User: What surface does this nanobody cover on its target, small ribosomal subunit protein uS2c (rps2) from Bigelowiella natans?

Target: MNFELKNFNTIRINKNQTILIKTTNLENSSKEDTYQFILKMLKAGVHFGHKIKKWNPKMSPFIYQKLQGIHIIDIIQSYTYLKKACKLVYSKSLTDNYNTFLFVGTKKQSPIPNSIFYHASRCNSFYINNKWLSGMLTNWENTTRSINTLKYLKVYQKTNMFSKLSMKTHSIIDKKKNRLEKYFGGIQNMTSLPSTVILVGQHNEITASKECRKLGINNITILDTDCNPEFVDLFIPANDDSSSSLNLILGELQVAINIGRQKFCENLKTWKNSSSILKQI

Starting nanobody: EVQLVESGGGLVQPGGSLRLSCAASGFTFSDNYMAWYRQAPGKGRELVAGIYSDDSTSYADSVKGRFTISRDNAKNTLYLQMNSLRPEDTAVYYCAADDYTWGSYRYTDHWGQGTLVTVSS

The predicted pose of the binder on its target:
């Protein structure tokens, strides 16, 4: 590209394609940070959608163009919605009332389960990355019973009474514990319903989405070009097949949660110091 | 430059009502956590009510059912409707905004100067 409009920069997607990004004069460092982040999103492949014939027409407003048989997602909208999602999870982590997050993604033979585990673990959040069992949230009493059974079996396996049991009984109990760990391990420390659920792979997680709606729990969903935006409260139009795309998006959500929790801890210190000083007077 | 300006404070009798307003300039509410805090004489600052970008709200137990937080994003204004006021609600009320700059991973607190609410017979 051999020209640049006064208020525009250009980004090369590939050899034959370029897009224009509007910039403003007075926030050059902020504009440069935005530009660099959009380049990072492009490098991660956030903009690569599914094959054209697999698309959902309701995603039309978020599709920039067609390229070699696939839809290209509008990276500017991906950025805008990711920004909104990060600001939301940051703000929710500032208070005790809304500081419980559940990451959900179970699509087999995809990078989704591993990415969900990795990012949820790194922001002290909960996850379901194997299989969503119907009623996990809407039948919370039953879910709590399963969690308590898992915790009990973990402790029981360490007792002398367990060491005295037959080899057959050992195997039965170990299989039960492993099944419960598989489905409930990521939520075993979740004492109440989550305030916010982060979903990846809408088609695999329809039951989870419906349970969130029934319970009034916010969900944030990564929507690829074959997804329905009408089923979600806040979404991020993005590639949900690529490890690099998922890790970028979930990584930003992870960081936002951690920053908000750090500020929450700082606020508690400030309140404690002020209260302690006043009580001494 | 960001400015938060509170108004609507004053003297009111117990059981009365007041509506506080917080007008913002240089800052847009729509994606940010906003809150009302108060500080009674000789006491620490406490959270009264908060509102998130998705319009969900939270309240301190002491004001739940009596106070209502809301906002008008078109007017860039935060409100606190205070009903059934009690003498213990006497305090300086502060508007606060949390401005999280995504991308640089920084946050900035913005505070108003406060508006005095006095509840006495």
């Amino acid at each position: 590209m051999n020209f640049e409009l006064k208020n525009f920069n250009t980004i090369r997607i590939n050899k034959n394609q370029t897009i224009l990004i509007k910039t403003t004069n007075l926030e050059n460092s902020s504009k440069e940070d935005t530009y660099q982040f959009i380049l990072k999103m492009l490098k991660a492949g956030v903009h690569f959608g599914h094959k054209i014939k697999k698309w959902n027409p309701k995603m039309s407003p978020f599709i920039y163009q067609k390229l070699q048989g696939i839809h290209i997602i509008d990276i500017i909208q991906s950025y805008t919605y990711l920004k909104k999602a990060c600001k939301l999870v940051y703000s929710k982590s500032l208070t005790d009332n809304y500081n419980t997050f559940l990451f959900v993604g179970t699509k087999k033979q995809s990078p989704i389960p591993n990415s969900i585990f990795y990012h949820a673990s790194r922001c002290n959040s909960f996850y379901i990355n194997n299989k969503w069992l119907s009623g996990m949230l809407t039948n919370w009493e039953n879910t709590t019973r399963s969690i308590n059974t898992l915790k009990y079996l973990k402790v029981y396996q360490k007792t002398n009474m367990f060491s005295k049991l037959s080899m057959k009984t050992h195997s039965i109990i170990d299989k039960k514990k492993n099944r419960l760990e598989k489905y409930f391990g990521g939520i075993q420390n979740m004492t109440s319903l989550p305030s916010t659920v982060i979903l990846v792979g809408q088609h695999n997680e329809i039951t989870a989405s419906k349970e969130c709606r029934k319970l009034g729990i916010n969900n944030i969903t990564i929507l690829d070009t074959d997804c329905n935006p009408e089923f979600v409260d806040l979404f991020i139009p993005a590639n949900d097949d690529s490890s690099s795309s998922l890790n970028l998006i979930l990584g930003e959500l992870q960081v936002a949660i951690n920053i908000g929790r750090q500020k929450f801890c700082e606020n508690l210190k400030t309140w404690k110091n002020s209260s302690s000083i006043l009580k001494q007077i | 430059e960001v400015q938060l300006v509170e108004s609507g404070g004053g003297l009111v009798q117990p059981g009365g009502s007041l509506r506080l307003s917080c007008a913002a300039s240089g800052f847009t509410f729509s994606d940010n956590y906003m809150a009302w805090y108060r500080q009674a004489p000789g006491k620490g600052r406490e959270l009264v009510a908060g509102i998130y970008s998705d319009d969900s709200t939270s309240y301190a137990d002491s004001v739940k059912g009596r106070f209502t937080i809301s906002r008008d994003n078109a007017k860039n204004t935060l409100y606190l409707q205070m009903n059934s006021l009690r003498p213990e609600d006497t305090a300086v009320y502060y508007c606060a905004a949390d401005d999280y700059t995504w991308g640089s991973y920084r946050y900035t607190d913005h505070w108003g100067q406060g508006t005095l609410v006095t509840v006495s017979s």

Reply: It covers a mostly helical surface mixing hydrophobic side chains with lysines and glutamates. CDR3 lies across target Phe37, Tyr79, Tyr90, Ile259 and Lys263, CDR2 sits by target Leu88 and Ser91, and the framework meets target Trp271. Numbering is sequential along each chain. All structures and outcomes are computed rather than measured, with each effect drawn from comparing predicted interfaces.

User: Binder Thr101 has no stable target contact. Should the variant with glutamate in place of Thr101 bind worse than the starting design?

Reply: No, it is predicted to bind about the same, so the start remains the parent sequence. The glutamate finds no partner either, which probably explains the indifference.

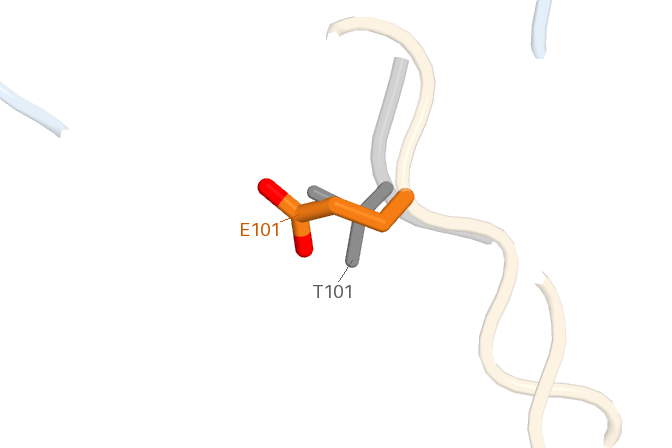
Glutamate (orange) in place of binder Thr101 (gray), with no target residue (blue in other close-ups) near enough to draw. Dashes in these pictures mark polar contacts in a single prediction; the description keeps to bonds found in a majority of the models.

User: Binder Ala97 and Asp99 also lack steady contacts. Does arginine in place of Ala97, with threonine in place of Asp99, leave binding intact?

Reply: No, predicted binding is severely impaired, and both mutations are dropped. The nanobody cannot be placed reliably, so contacts offer no explanation. A disturbed CDR3 shape is one possibility.

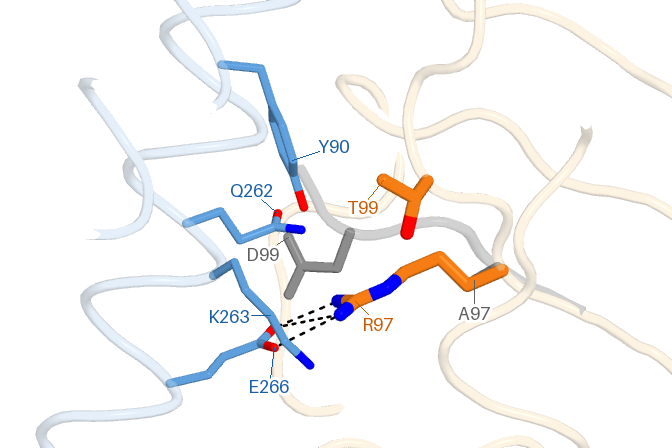
Arginine and threonine in place of binder Ala97 and Asp99, with the old binder overlaid on the new pose, near target Tyr90, Gln262, Lys263 and Glu266.

User: Binder Ser53 grazes target Leu88. Does proline in place of Ser53, with arginine in place of Ala97, retain, exceed or fall short of the parent sequence's binding?

Reply: It retains it in the prediction, and neither is kept. Proline brushes target Leu88 and Ser91, while arginine has no partner. Since arginine is tolerated here, replacing binder Asp99 seems the likelier cause of the previous loss.

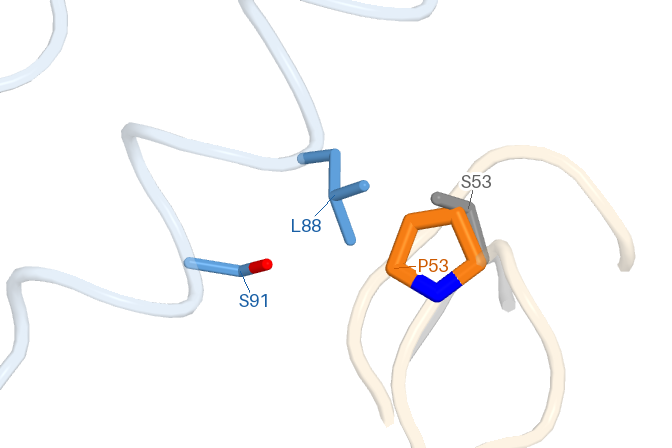
Proline in place of binder Ser53, beside target Leu88 and Ser91.

User: Binder Ser58 skims target Asn97 and Tyr98, while binder Tyr105 hydrogen-bonds to target Glu252 and rests against it, Val255 and Ile259. Should histidine in place of each weaken binding?

Reply: No, predicted binding is better, and this becomes the parent sequence. Binder His58 rests on target Thr95. Binder His105, a smaller polar ring than tyrosine, keeps the hydrogen bond and both hydrophobic neighbours. Either histidine might fit better, but their contributions are not separated.

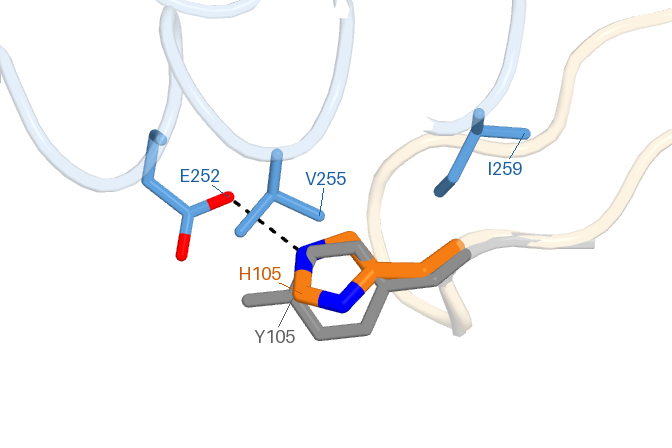
Histidine in place of binder Tyr105, beside target Glu252, Val255 and Ile259.

User: Binder Ser53 now hydrogen-bonds to target Ser91. Does glutamate in place of Ser53, with serine in place of His58, the neighbour of target Thr95, leave binding intact?

Reply: Yes, modelled binding is essentially untouched, and the parent sequence stays. Glutamate keeps the hydrogen bond and reaches target Lys87, but the serine has no steady contact and CDR2 loses polar links to target Lys92 and Thr95. Gains and losses may cancel.

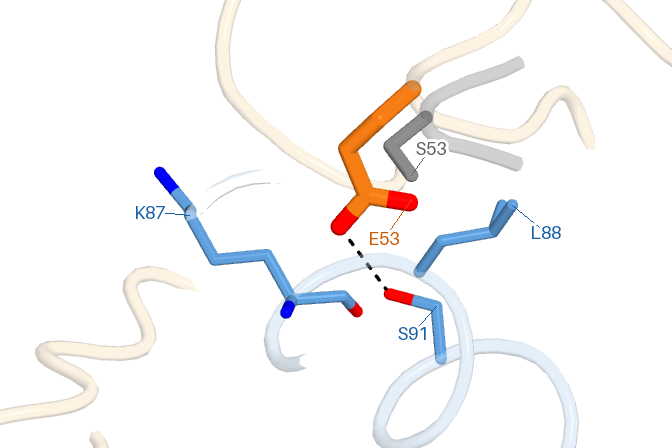
Glutamate in place of binder Ser53, beside target Lys87, Leu88 and Ser91.

User: Binder Thr101 still has no partner. Determine whether glutamate in place of Thr101 retains, exceeds or falls short of this parent sequence's binding.

Reply: It is expected to retain it, and is not adopted. Glutamate hydrogen-bonds to target Ser29, perhaps offset by lost packing on target Leu94 and Thr95.

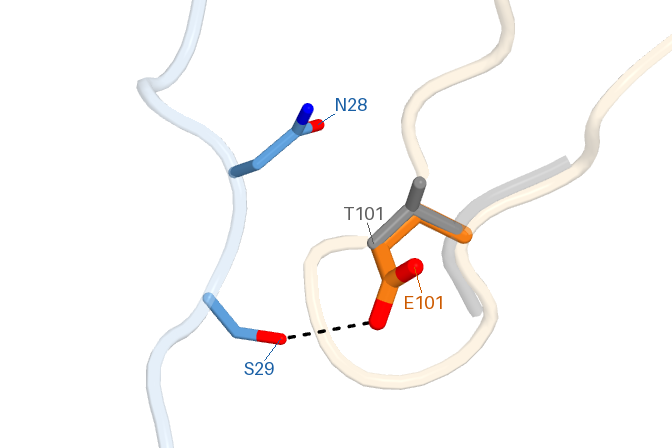
Glutamate in place of binder Thr101, near target Asn28 and Ser29.

User: Take aspartate in place of binder Ser30, serine in place of His58 and glutamate in place of Thr101. Of the old residues, only His58 touches the target, at Thr95. Should this variant bind worse?

Reply: No, about the same by prediction, so nothing carries forward. The serine meets target Asn97, the glutamate grazes target Ser30, and the aspartate stays free. Giving up binder His58 again costs little, hinting that His105 matters more.

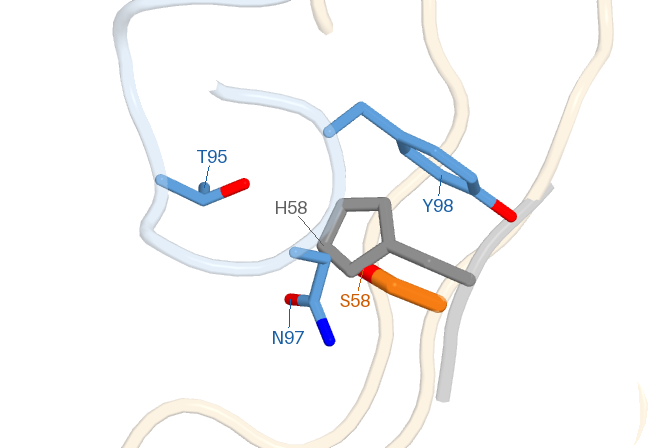
Serine in place of binder His58, near target Thr95, Asn97 and Tyr98.

User: Consider alanine in place of binder Gly50, glutamate in place of Ser53, arginine in place of Ala97 and lysine in place of Ser104. Only Ser53 has a steady partner beforehand, target Ser91. Is binding left intact?

Reply: Yes, and it is predicted to improve, making this the parent sequence. Binder Lys104 forms a salt bridge with target Asp33, and binder Glu53 lies against target Lys87 while keeping its hydrogen bond. The alanine and arginine make no lasting target contact. Matching charges plausibly helps, though no single mutation can take the credit.

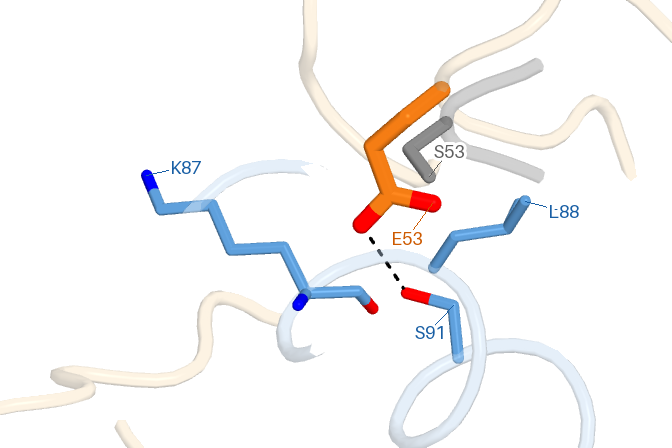
Glutamate in place of binder Ser53, with target Lys87, Leu88 and Ser91.

User: With binder Glu53 touching target Lys87 and Ser91, does asparagine in place of Glu53 retain, exceed or fall short of that binding?

Reply: It retains the computed binding, and the parent sequence stands. Asparagine instead hydrogen-bonds to the backbone of target Lys84, suggesting that this position needs no negative charge.

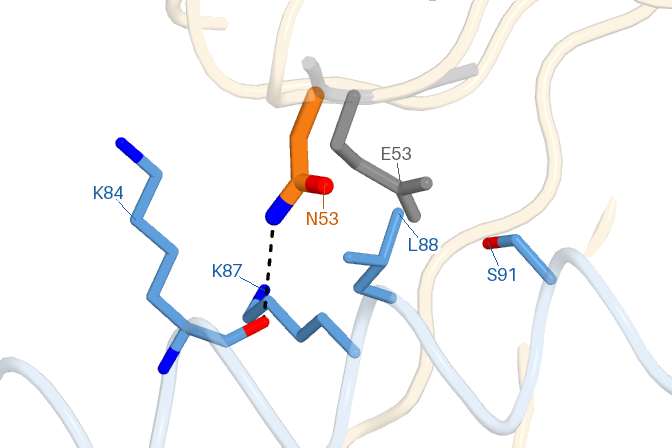
Asparagine in place of binder Glu53, near target Lys84, Lys87, Leu88 and Ser91.

User: Binder Asp99 now forms a salt bridge with target Lys87, which binder Glu53 also touches. Should asparagine in place of Glu53, plus glutamate in place of Asp99, bind worse?

Reply: No, predicted binding is similar, and neither is kept. Asparagine contacts target Lys87, Leu88 and Ser91. The longer acid only brushes target Lys87 and Tyr90, so that salt bridge appears dispensable.

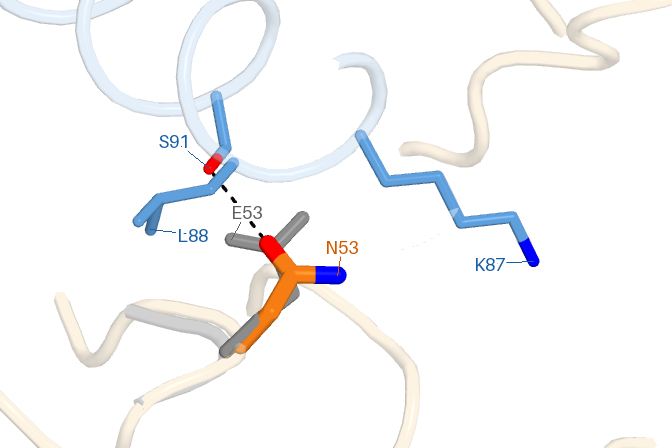
Asparagine in place of binder Glu53, beside target Lys87, Leu88 and Ser91.

User: Binder His58 now leans on target Tyr98, while binder Ser30 and Thr101 remain free. Do aspartate in place of Ser30 and glutamate in place of both His58 and Thr101 leave binding intact?

Reply: Yes, it is essentially unchanged in the prediction, and the parent sequence stays. None of the new acids engages the target steadily, so they probably face solvent.

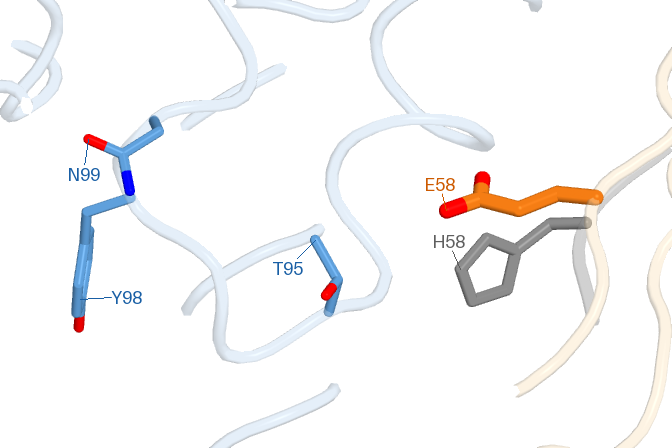
Glutamate in place of binder His58, near target Thr95, Tyr98 and Asn99.

User: Does glutamate in place of the unengaged binder Thr101, alone, retain, exceed or fall short of the current parent sequence's binding?

Reply: It is predicted to retain it, and is set aside. The glutamate has no partner. Binder Lys104 loses its bridge to target Asp33, which cautions against treating that bridge as decisive.

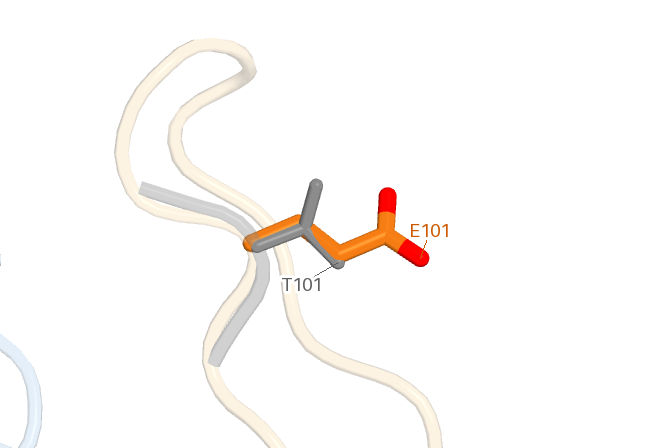
Glutamate in place of binder Thr101, with no target residue close enough to draw.

User: Binder Ser30 and Gly103 lack partners, while binder Lys104 pairs with target Asp33. Should aspartate in place of Ser30, leucine in place of Gly103 and arginine in place of Lys104 weaken binding?

Reply: No, expected binding is about the same, so the parent sequence holds. Leucine nestles against target Asp33, Thr34, Phe37 and Tyr79, and arginine keeps the salt bridge. Lost polar contacts, including the hydrogen bond from binder Trp102 to target Glu252, may offset the added packing.

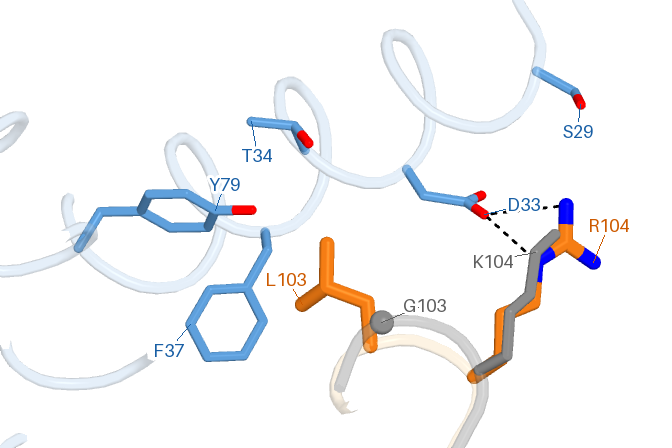
Leucine and arginine in place of binder Gly103 and Lys104, near target Ser29, Asp33, Thr34, Phe37 and Tyr79.

User: Take asparagine in place of binder Glu53, glutamate in place of Thr101, leucine in place of Gly103 and arginine in place of Lys104. Beforehand, Glu53 touches target Lys87 and Ser91, Lys104 pairs with target Asp33, and the others are free. Is binding left intact?

Reply: Yes, with a slight predicted improvement, so this becomes the parent sequence. Asparagine bonds to the target's Lys84 backbone and rests on its Leu88. Leucine and arginine repeat the contacts just described, and glutamate stays free. Each mutation also appears in a neutral variant, so the small gain may depend on the combination.

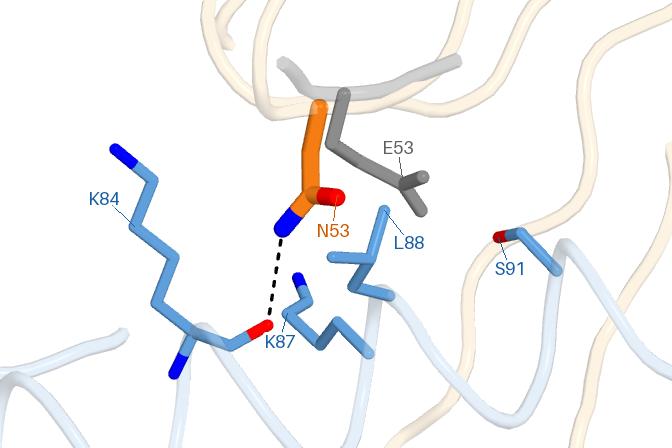
Asparagine in place of binder Glu53, with target Lys84, Lys87, Leu88 and Ser91.

User: Which design is best overall?

Reply: That variant, which has a confidently modelled interface and is predicted to bind far better than the start. It carries Ala50, Asn53, His58, Arg97, Glu101, Leu103, Arg104 and His105.

Final nanobody: EVQLVESGGGLVQPGGSLRLSCAASGFTFSDNYMAWYRQAPGKGRELVAAIYNDDSTHYADSVKGRFTISRDNAKNTLYLQMNSLRPEDTAVYYCARDDYEWLRHRYTDHWGQGTLVTVSS

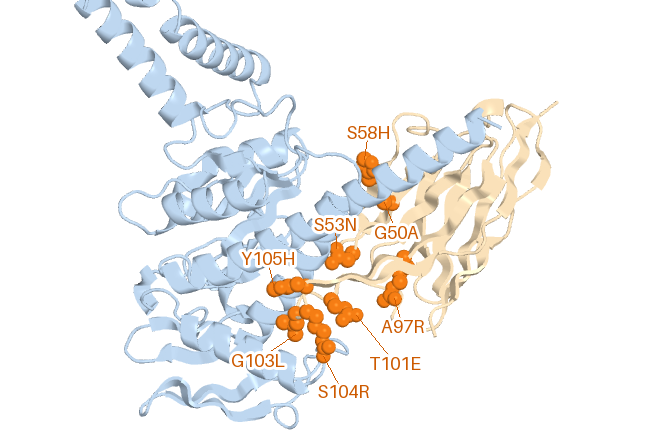
The whole final complex, with the target pale blue, the binder pale orange and side chains that differ from the start as orange spheres.

User: What does this target want from a binder?

Reply: The predictions favor an aromatic CDR3 edged with complementary charges. Binder Trp102 sits among target Phe37, Tyr79 and Leu82, binder Tyr100 and Tyr107 cover target Tyr90 and Ile259, and binder Asp98 and Asp109 pair with target Lys263. Binder Tyr33 and Tyr52 pack around target Ser91 and Thr95, while the framework holds target Trp271. These binder residues are never varied, so their importance is inferred from contacts.

Around that core, the favored binder combines histidine at 105 for target Glu252, a positive side chain at 104 for target Asp33, leucine at 103 for the aromatic patch, and a hydrogen-bonding residue at 53. All arrive in groups, so they are best kept together. Extra acids at binder positions 30, 58 and 101 show no clear benefit of their own. The change to avoid is threonine at binder position 99 alongside Arg97; the predictions favor keeping aspartate or glutamate there.